A tryptophan, the only one in the site, sits on a loop of this target, a CENP-V/GFA domain-containing protein from Aspergillus. The rest of the site includes strands bearing aliphatic side chains, a loop with adjacent serines, and a scattering of acidic residues. Every structure and binding outcome here comes from computation, and none from measurement.

The target sequence is: MPLSGHCLCKAVTYTVDVDAPLIVGYDHCDDCQRQSGSTYSLVAVVPKDKLTVKGPIKKWSGTGSSGHAVHRLFCSDCGSPIAHDPDAAPEIIALKAGTFDTEIKKNLKPDTEIWTVSKLPFCQEHLEKPFKNMPE

The starting design, a 63-residue helical minibinder, is: GSLQERLEKRLYANPEYVKIAKKLSEFEKARLIARVAIQFIDGKAITDEMVDAIIRRVLREIN

Here is the predicted structure of the unmutated complex.
Amino acid sequence: MPLSGHCLCKAVTYTVDVDAPLIVGYDHCDDCQRQSGSTYSLVAVVPKDKLTVKGPIKKWSGTGSSGHAVHRLFCSDCGSPIAHDPDAAPEIIALKAGTFDTEIKKNLKPDTEIWTVSKLPFCQEHLEKPFKNMPE
Amino acid sequence: GSLQERLEKRLYANPEYVKIAKKLSEFEKARLIARVAIQFIDGKAITDEMVDAIIRRVLREIN
Repeated sequence: MPLSGHCLCKAVTYTVDVDAPLIVGYDHCDDCQRQSGSTYSLVAVVPKDKLTVKGPIKKWSGTGSSGHAVHRLFCSDCGSPIAHDPDAAPEIIALKAGTFDTEIKKNLKPDTEIWTVSKLPFCQEHLEKPFKNMPE
Repeated sequence: GSLQERLEKRLYANPEYVKIAKKLSEFEKARLIARVAIQFIDGKAITDEMVDAIIRRVLREIN
């Protein structure tokens, strides 16, 4: 069964021609907090070539410390964040999992937690073995 | 070469991956790549040493 979702106003819709995301993760990155307006993002990584998006999608592009752009997709009508499209990993895209259809997002099984070095102190870690950022 | 190509090259050369590679489906391989690649979705700098450490941890968790 393909995955599907939409923005708050329903003008943007998408489908993913897969049965499940490759991975689902809690992302505590500071940029995710700002872009979502929340304590973290829940993201679902899917193959980009399996994603079809319709409607008034717009992107805002920033360059991170890697030197590679991240294109952040959102609905131009209502502002709902839809996806991160990272140039550094061009074969994947990270969907904002809160935009999946409700029955899909209720059944997700998050299995990674990243960037906890930026986790807000009142937010609990969700998984036993998170990734902080693994600096050397 | 893309950063994803670099990640794949490092993963495929890891001795622990080589031990199990023939047992993995194409989906399982894509999922392993995604568990490492998710670190790149925010545009933060990640060194080859960090990539190797993430790969070792991901492979340890499946064995």

The binder meets the target through its N-terminus, its third and fourth helices, and the loop joining those two helices. Each trial alters the running best, which at first is the starting design.

In trial 1, swapping Q39H/I41M into the running best greatly boosts predicted binding. In the binder's loop, I41 rests on target V43 and A94 and makes a backbone hydrogen bond with H84. M41 keeps A94 and trades the others for target V45, P86, I92 and I93. On helix 3, Q39 only grazes target I114, W115 and F131, whereas H39 packs against I114 and F131 and forms a backbone hydrogen bond with W115. Both new side chains probably fill hydrophobic space more fully, though their shares of the gain cannot be separated. Both are carried forward.

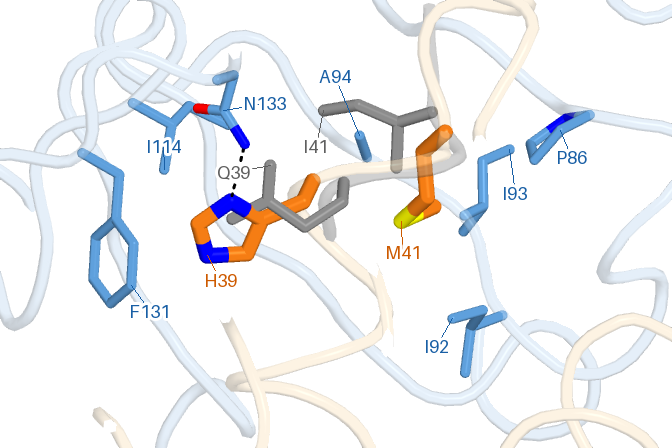
I41M and Q39H, with old side chains in gray, new ones in orange, and target P86, I92, I93, A94, I114, F131 and N133 in blue. Each close-up shows one of several predicted models, with close polar atoms joined by dashes; some don't hold up in repeat predictions, and the text doesn't count them.

Trial 2 makes the substitutions A34L/R35M, which are predicted to underperform the running best by a wide margin. Beforehand, A34 on helix 3 lies against target L22 and I23, and binder R35 also leans on I23. The variant cannot be placed reliably on the target, so its contacts are unknown. Leucine may be too large where the helix approaches the target strand so closely, but R35M could also contribute. Neither change is kept.

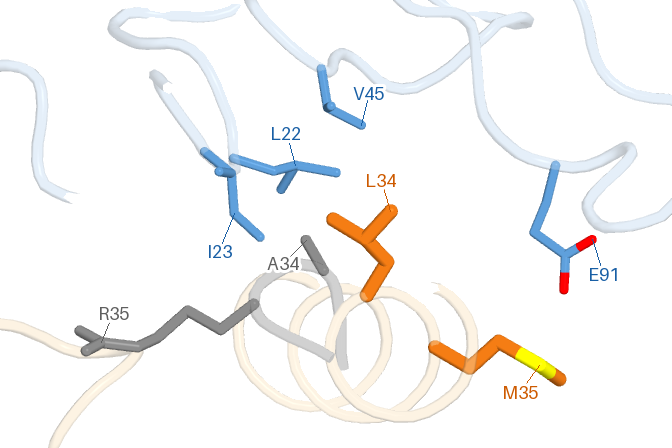
A34L and R35M beside target L22, I23, V45 and E91.

Q4H/G43Y, in trial 3, is a large loss for predicted binding. Binder Q4 hardly reaches target E91, but binder G43 hydrogen bonds, backbone to backbone, with target S65 and S66. No dependable model of the new complex emerges. Glycine allows close approaches and backbone angles that other residues resist, so tyrosine plausibly disrupts this pairing of loops, although it is not tested alone. The running best stands.

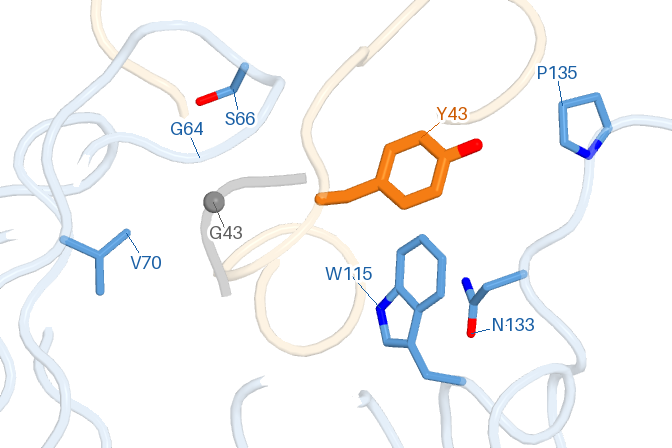
G43Y, with the variant laid onto the earlier design's pose, among target G64, S66, V70, W115, N133 and P135.

Following Q4I/R35L in trial 4, the binder is expected to bind more tightly. Where Q4 on helix 1 only skims target E91, I4 packs against A89, E91 and I92, and binder S2 gains a hydrogen bond to E91. L35 rests on target I23, as the arginine did, and binder E61 now meets target K129. The new hydrophobic contact at position 4 is the more visible explanation, though leucine may also suit its nonpolar neighbour better. Both changes join Q39H/I41M in the running best.

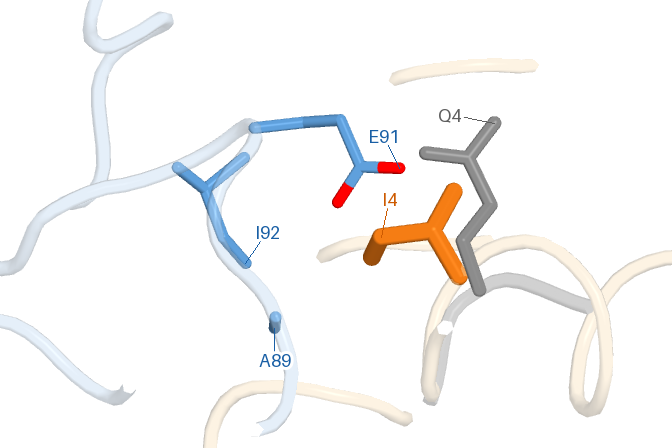
Q4I against target A89, E91 and I92.

Trial 5 examines F27Y/I38V, and predicted binding is essentially unaffected. Both positions lie on helix 3. Y27 covers target L22 as phenylalanine does. I38 contacts target V43, V45, T112 and I114, while the shorter V38 keeps V45 and I114, lets go of the others and picks up I23. This patch seems to tolerate conservative replacements that preserve nonpolar packing. With no gain, F27 and I38 stay.

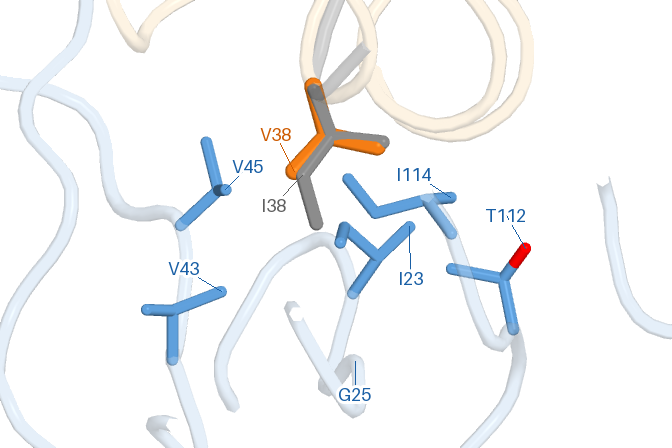
I38V among target I23, G25, V43, V45, T112 and I114.

Introduced in trial 6, R31L/D42N severely impairs modelled binding. R31, on helix 3, forms a salt bridge with target D111, hydrogen bonds to the L22 backbone and lies along I23. In the binder's loop, D42 touches target C29, hydrogen bonds to H84 and has a backbone hydrogen bond with R72, but sits near the like-charged D27. The variant has no trustworthy placement. Leucine cannot reproduce arginine's polar bonds, which may outweigh any relief from neutralizing D42. The pair is dropped.

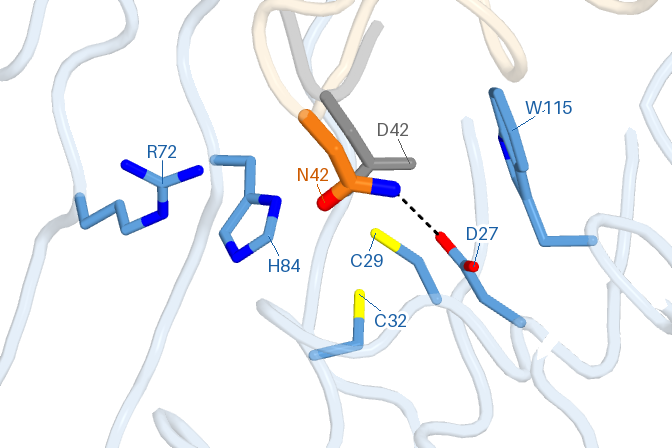
D42N with target D27, C29, C32, R72, H84 and W115.

The trial 7 pair, R31E/D42E, falls far below the running best in the predictions. Binder E31 loses the salt bridge and backbone hydrogen bond of R31 and merely brushes target L22 and I23. Binder E42 gains a salt bridge with target R72 and still bonds to H84, but now lies near acidic D31 as well as D27. The missing arginine contacts and the added repulsion are both plausible causes, and neither change is retained.

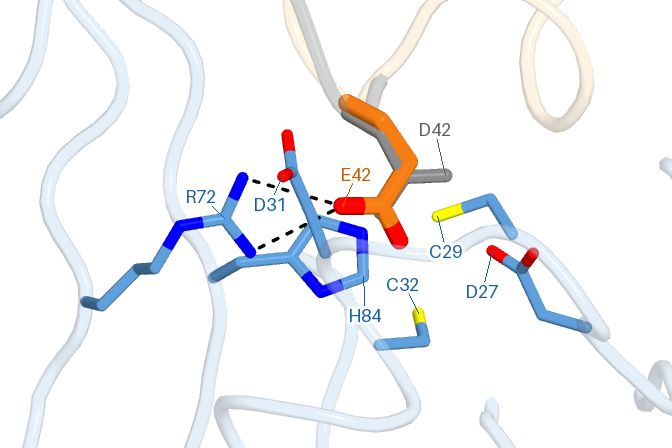
D42E with target D27, C29, D31, C32, R72 and H84.

F27I/K44V, in trial 8, is computed to be roughly binding-neutral. Binder I27 retains only a faint contact with target L22, where phenylalanine packs. In the binder's loop, K44 lies against target C29 and W115, and V44 keeps just W115. Neither the ring at 27 nor the positive charge at 44 appears essential, unless the changes offset each other. The running best is unchanged.

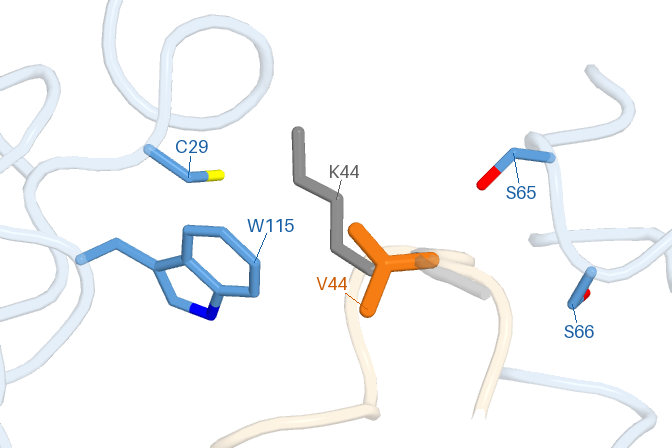
K44V near target C29, S65, S66 and W115.

With A30H/A45G in trial 9, the binder is predicted to hold the target less tightly. Position 30 on helix 3 scarcely reaches target L22 as either alanine or histidine. In the binder's loop, G45 preserves the backbone hydrogen bond with target S65 but lacks alanine's packing there, and binder K44 slips off target C29. Removing the methyl group may both cost contact and loosen the loop, though a penalty from H30 cannot be excluded. Both alanines stay.

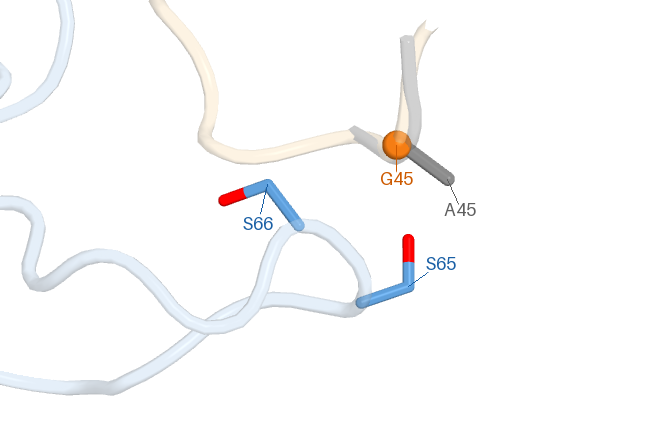
A45G beside target S65 and S66.

Trial 10 tests R31M/R57E, and expected binding is sharply diminished. R57, on helix 4, hydrogen bonds to the backbone of target K129 and P130 and rests on F131, while binder R31 engages target L22, I23 and D111. The variant's position on the target is too uncertain to give contacts. Neither new side chain can donate hydrogen bonds to backbone carbonyls, so both helices probably lose a polar anchor. The arginines are retained.

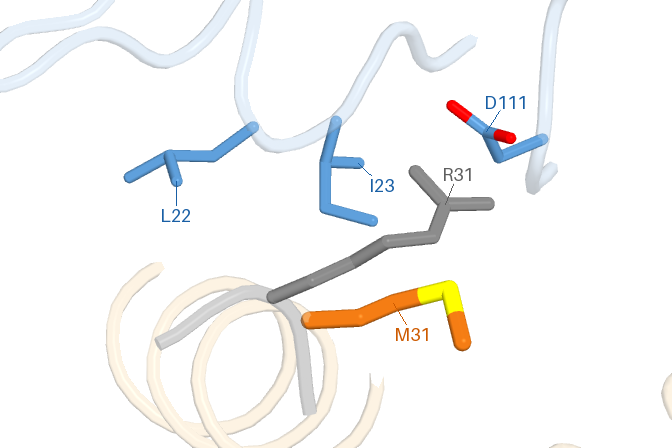
R31M, with the variant superimposed on the earlier design's pose, beside target L22, I23 and D111.

Placed in the running best in trial 11, L35F/M41I weakens predicted binding. Binder F35 extends beyond leucine's contact with target I23 to reach D111 and T112. Binder I41 returns to target V43 and A94, giving up V45, P86, I92 and I93, and binder I4 also loses I92. Together with trial 1, this suggests that the long, unbranched methionine reaches a surface that isoleucine cannot, although the bulk of F35 may carry its own cost. Neither change is adopted.

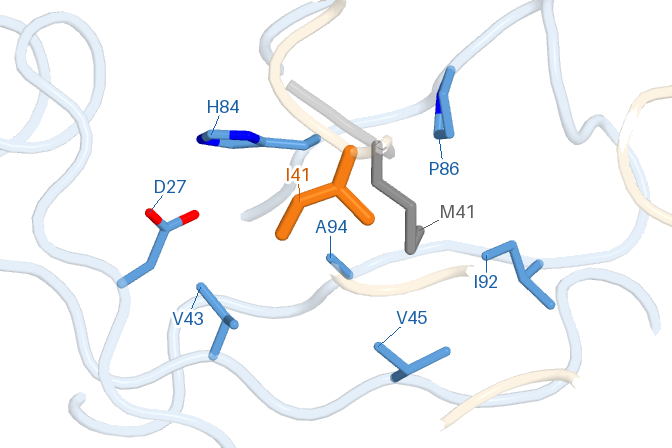
M41I among target D27, V43, V45, H84, P86, I92 and A94.

In trial 12, the substitutions A34V/R57Y are modelled as underperforming the running best. Binder V34 adds target V45 to alanine's contacts with L22 and I23. Binder Y57 keeps the packing on target F131 and the bond to the K129 backbone, but loses the bond to P130. A hydrogen bond that H39 of the running best makes to target N133 also disappears. Tyrosine seems an incomplete substitute for arginine, and valine may crowd helix 3, as suspected for leucine. The pair is set aside.

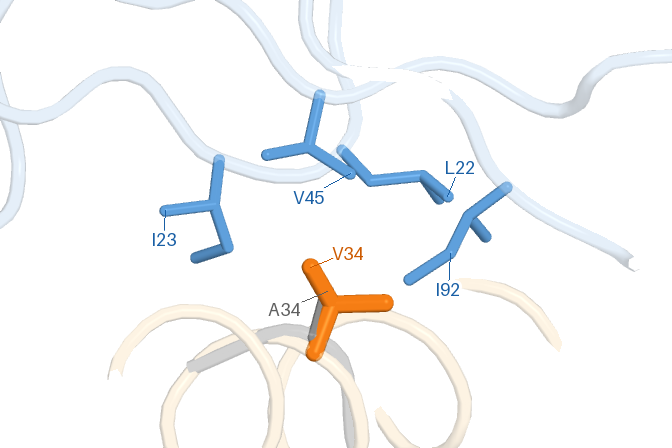
A34V against target L22, I23, V45 and I92.

I54L/E61Q, on helix 4 in trial 13, is a loss for computed binding. L54 keeps isoleucine's contact with target F131 and adds P135, while Q61 leaves target K129 and only grazes F131. Binder D42 gains a salt bridge with target R72, but binder H39 and K44 lose their respective contacts with target N133 and C29. These mixed shifts do not identify a cause. I54 and E61 remain.

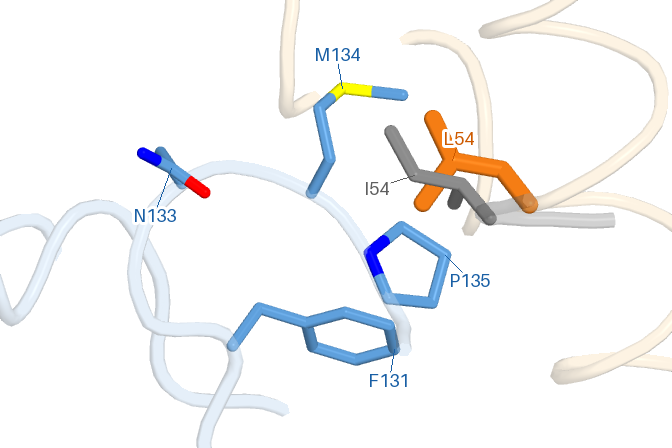
I54L with target F131, N133, M134 and P135.

After L35I/H39Y in trial 14, the binder is expected to bind far less tightly. I35 touches target I23 just as leucine does. Y39 retains histidine's contacts with target I114, W115 and F131 and adds packing on W115, but hydrogen bonds to the F131 backbone in place of N133. Binder R57 loses its bond to target P130. The larger ring may displace neighbouring interactions, though the contacts do not readily explain so large a drop. Both changes are discarded.

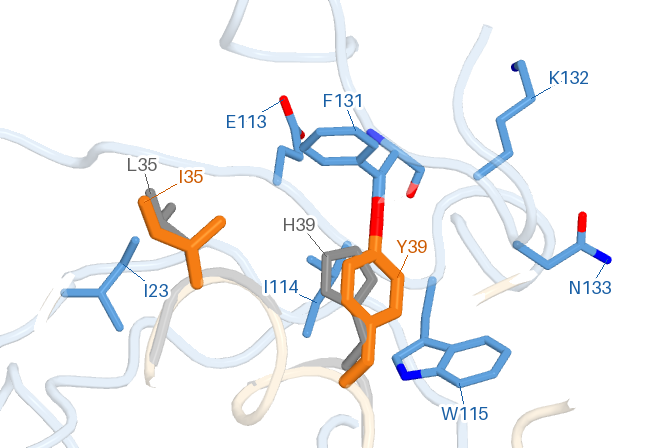
H39Y and L35I with target I23, E113, I114, W115, F131, K132 and N133.

Trial 15 looks at F27A/E61L, and predicted binding is reduced. Binder F27 lies on target L22 and binder E61 on target K129, whereas neither replacement holds a lasting contact. Binder D42 also loses its backbone hydrogen bond with target R72. Since tyrosine and isoleucine are tolerated at 27, alanine may simply be too small, but the loss at 61 could equally be responsible. The running best is kept.

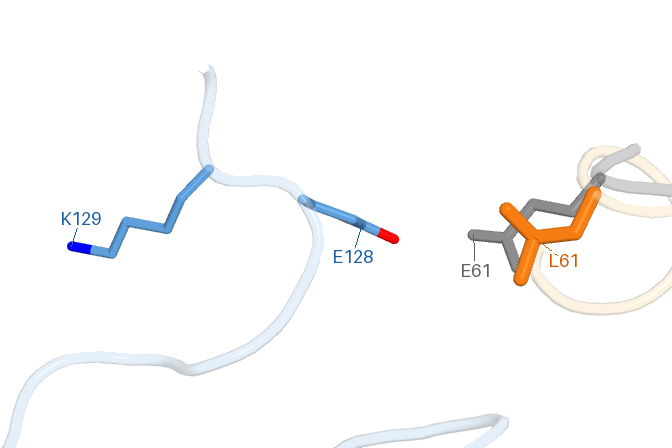
E61L near target E128 and K129.

Swapped in for trial 16, R31Y/H39Y greatly impairs expected binding. The changes replace the arginine that pairs with target D111 and the histidine that bonds to target N133, and the modelling finds no convincing bound arrangement. Tyrosine lacks the charge of the first and is larger than the second. The result agrees with earlier losses involving these positions, without showing which matters more. Neither change goes forward.

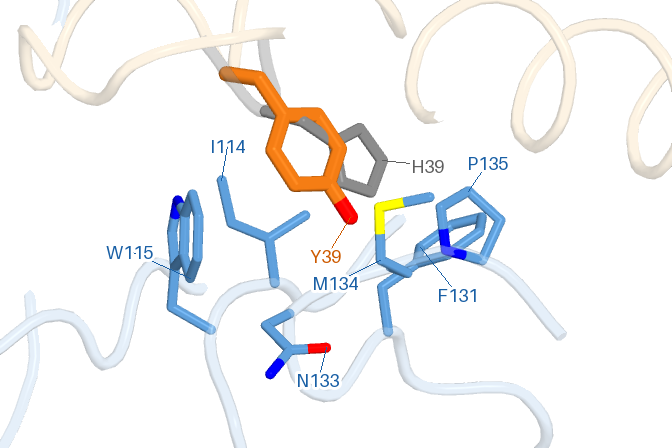
H39Y among target I114, W115, F131, N133, M134 and P135.

The trial 17 combination, I4Q/K44H, trails the running best in predicted binding. Binder H44 packs against target C29 and W115 as lysine does. Binder Q4 keeps target A89 and makes a backbone hydrogen bond with A88, but gives up isoleucine's packing on E91 and I92, and binder S2 loses its bond to E91. The contacts point to position 4 as the likelier cause, consistent with trial 4. I4 and K44 stay.

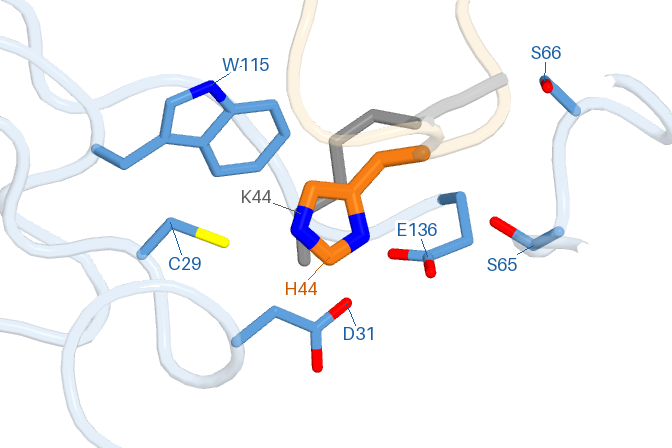
K44H with target C29, D31, S65, S66, W115 and E136.

I4Q/R57Y, in trial 18, is a large loss for modelled binding. In place of isoleucine's packing, Q4 has only a glancing contact with target E91. Y57 again reaches target K129 and F131 but misses the P130 backbone, and a new salt bridge from binder E61 to target K129 does not rescue the design. Each change has appeared in a more moderate loss, so their costs may accumulate here. Neither is kept.

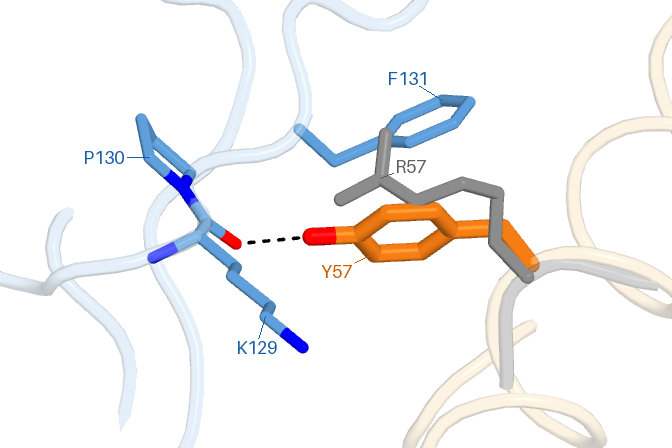
R57Y beside target K129, P130 and F131.

The best design overall is that of trial 4, which carries Q4I/R35L/Q39H/I41M and is predicted to bind far better than the starting design.

Its sequence is: GSLIERLEKRLYANPEYVKIAKKLSEFEKARLIALVAIHFMDGKAITDEMVDAIIRRVLREIN

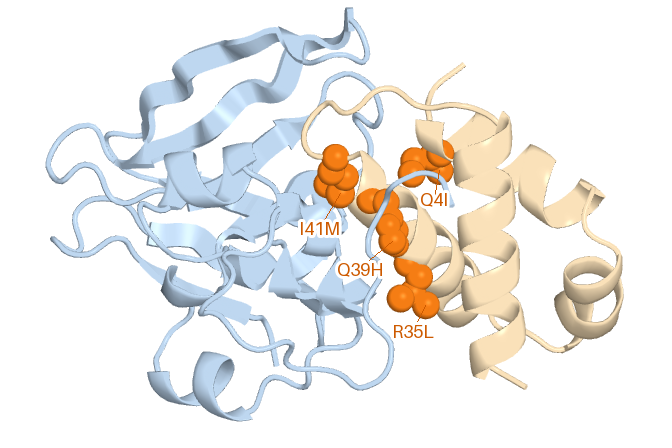
The whole final complex, with the target in pale blue, the binder in pale orange, and side chains that differ from the start as orange spheres.

The predictions favor a binder that covers this target's nonpolar patches with side chains of the appropriate reach. Because every trial pairs its changes, preferences at single positions remain inferences. Methionine is favored at binder position 41, against target V45, P86 and I92 through A94, and histidine at 39, against target I114 and F131 with bonds to W115 and N133. Isoleucine at 4 adds packing around target I92, and leucine at 35 suits target I23. There is some latitude at 38 for isoleucine or valine, at 27 for a sizeable hydrophobic or aromatic residue, and at 44 for lysine or valine.

Around that packing, the predictions favor keeping the binder's polar anchors: R31 for target D111 and the L22 backbone, R57 for the backbone of target K129 and P130, and D42 for target H84. They also favor small binder residues where the chains come close, namely A34, G43 and A45, and retaining I54 and E61 on helix 4. The changes to avoid are replacing either arginine, enlarging 34 or 43, putting tyrosine at 39, and returning 4 to glutamine or 41 to isoleucine. Extra contact alone is a poor guide, since V34, F35 and L54 each touch more of the target in designs predicted to bind less well.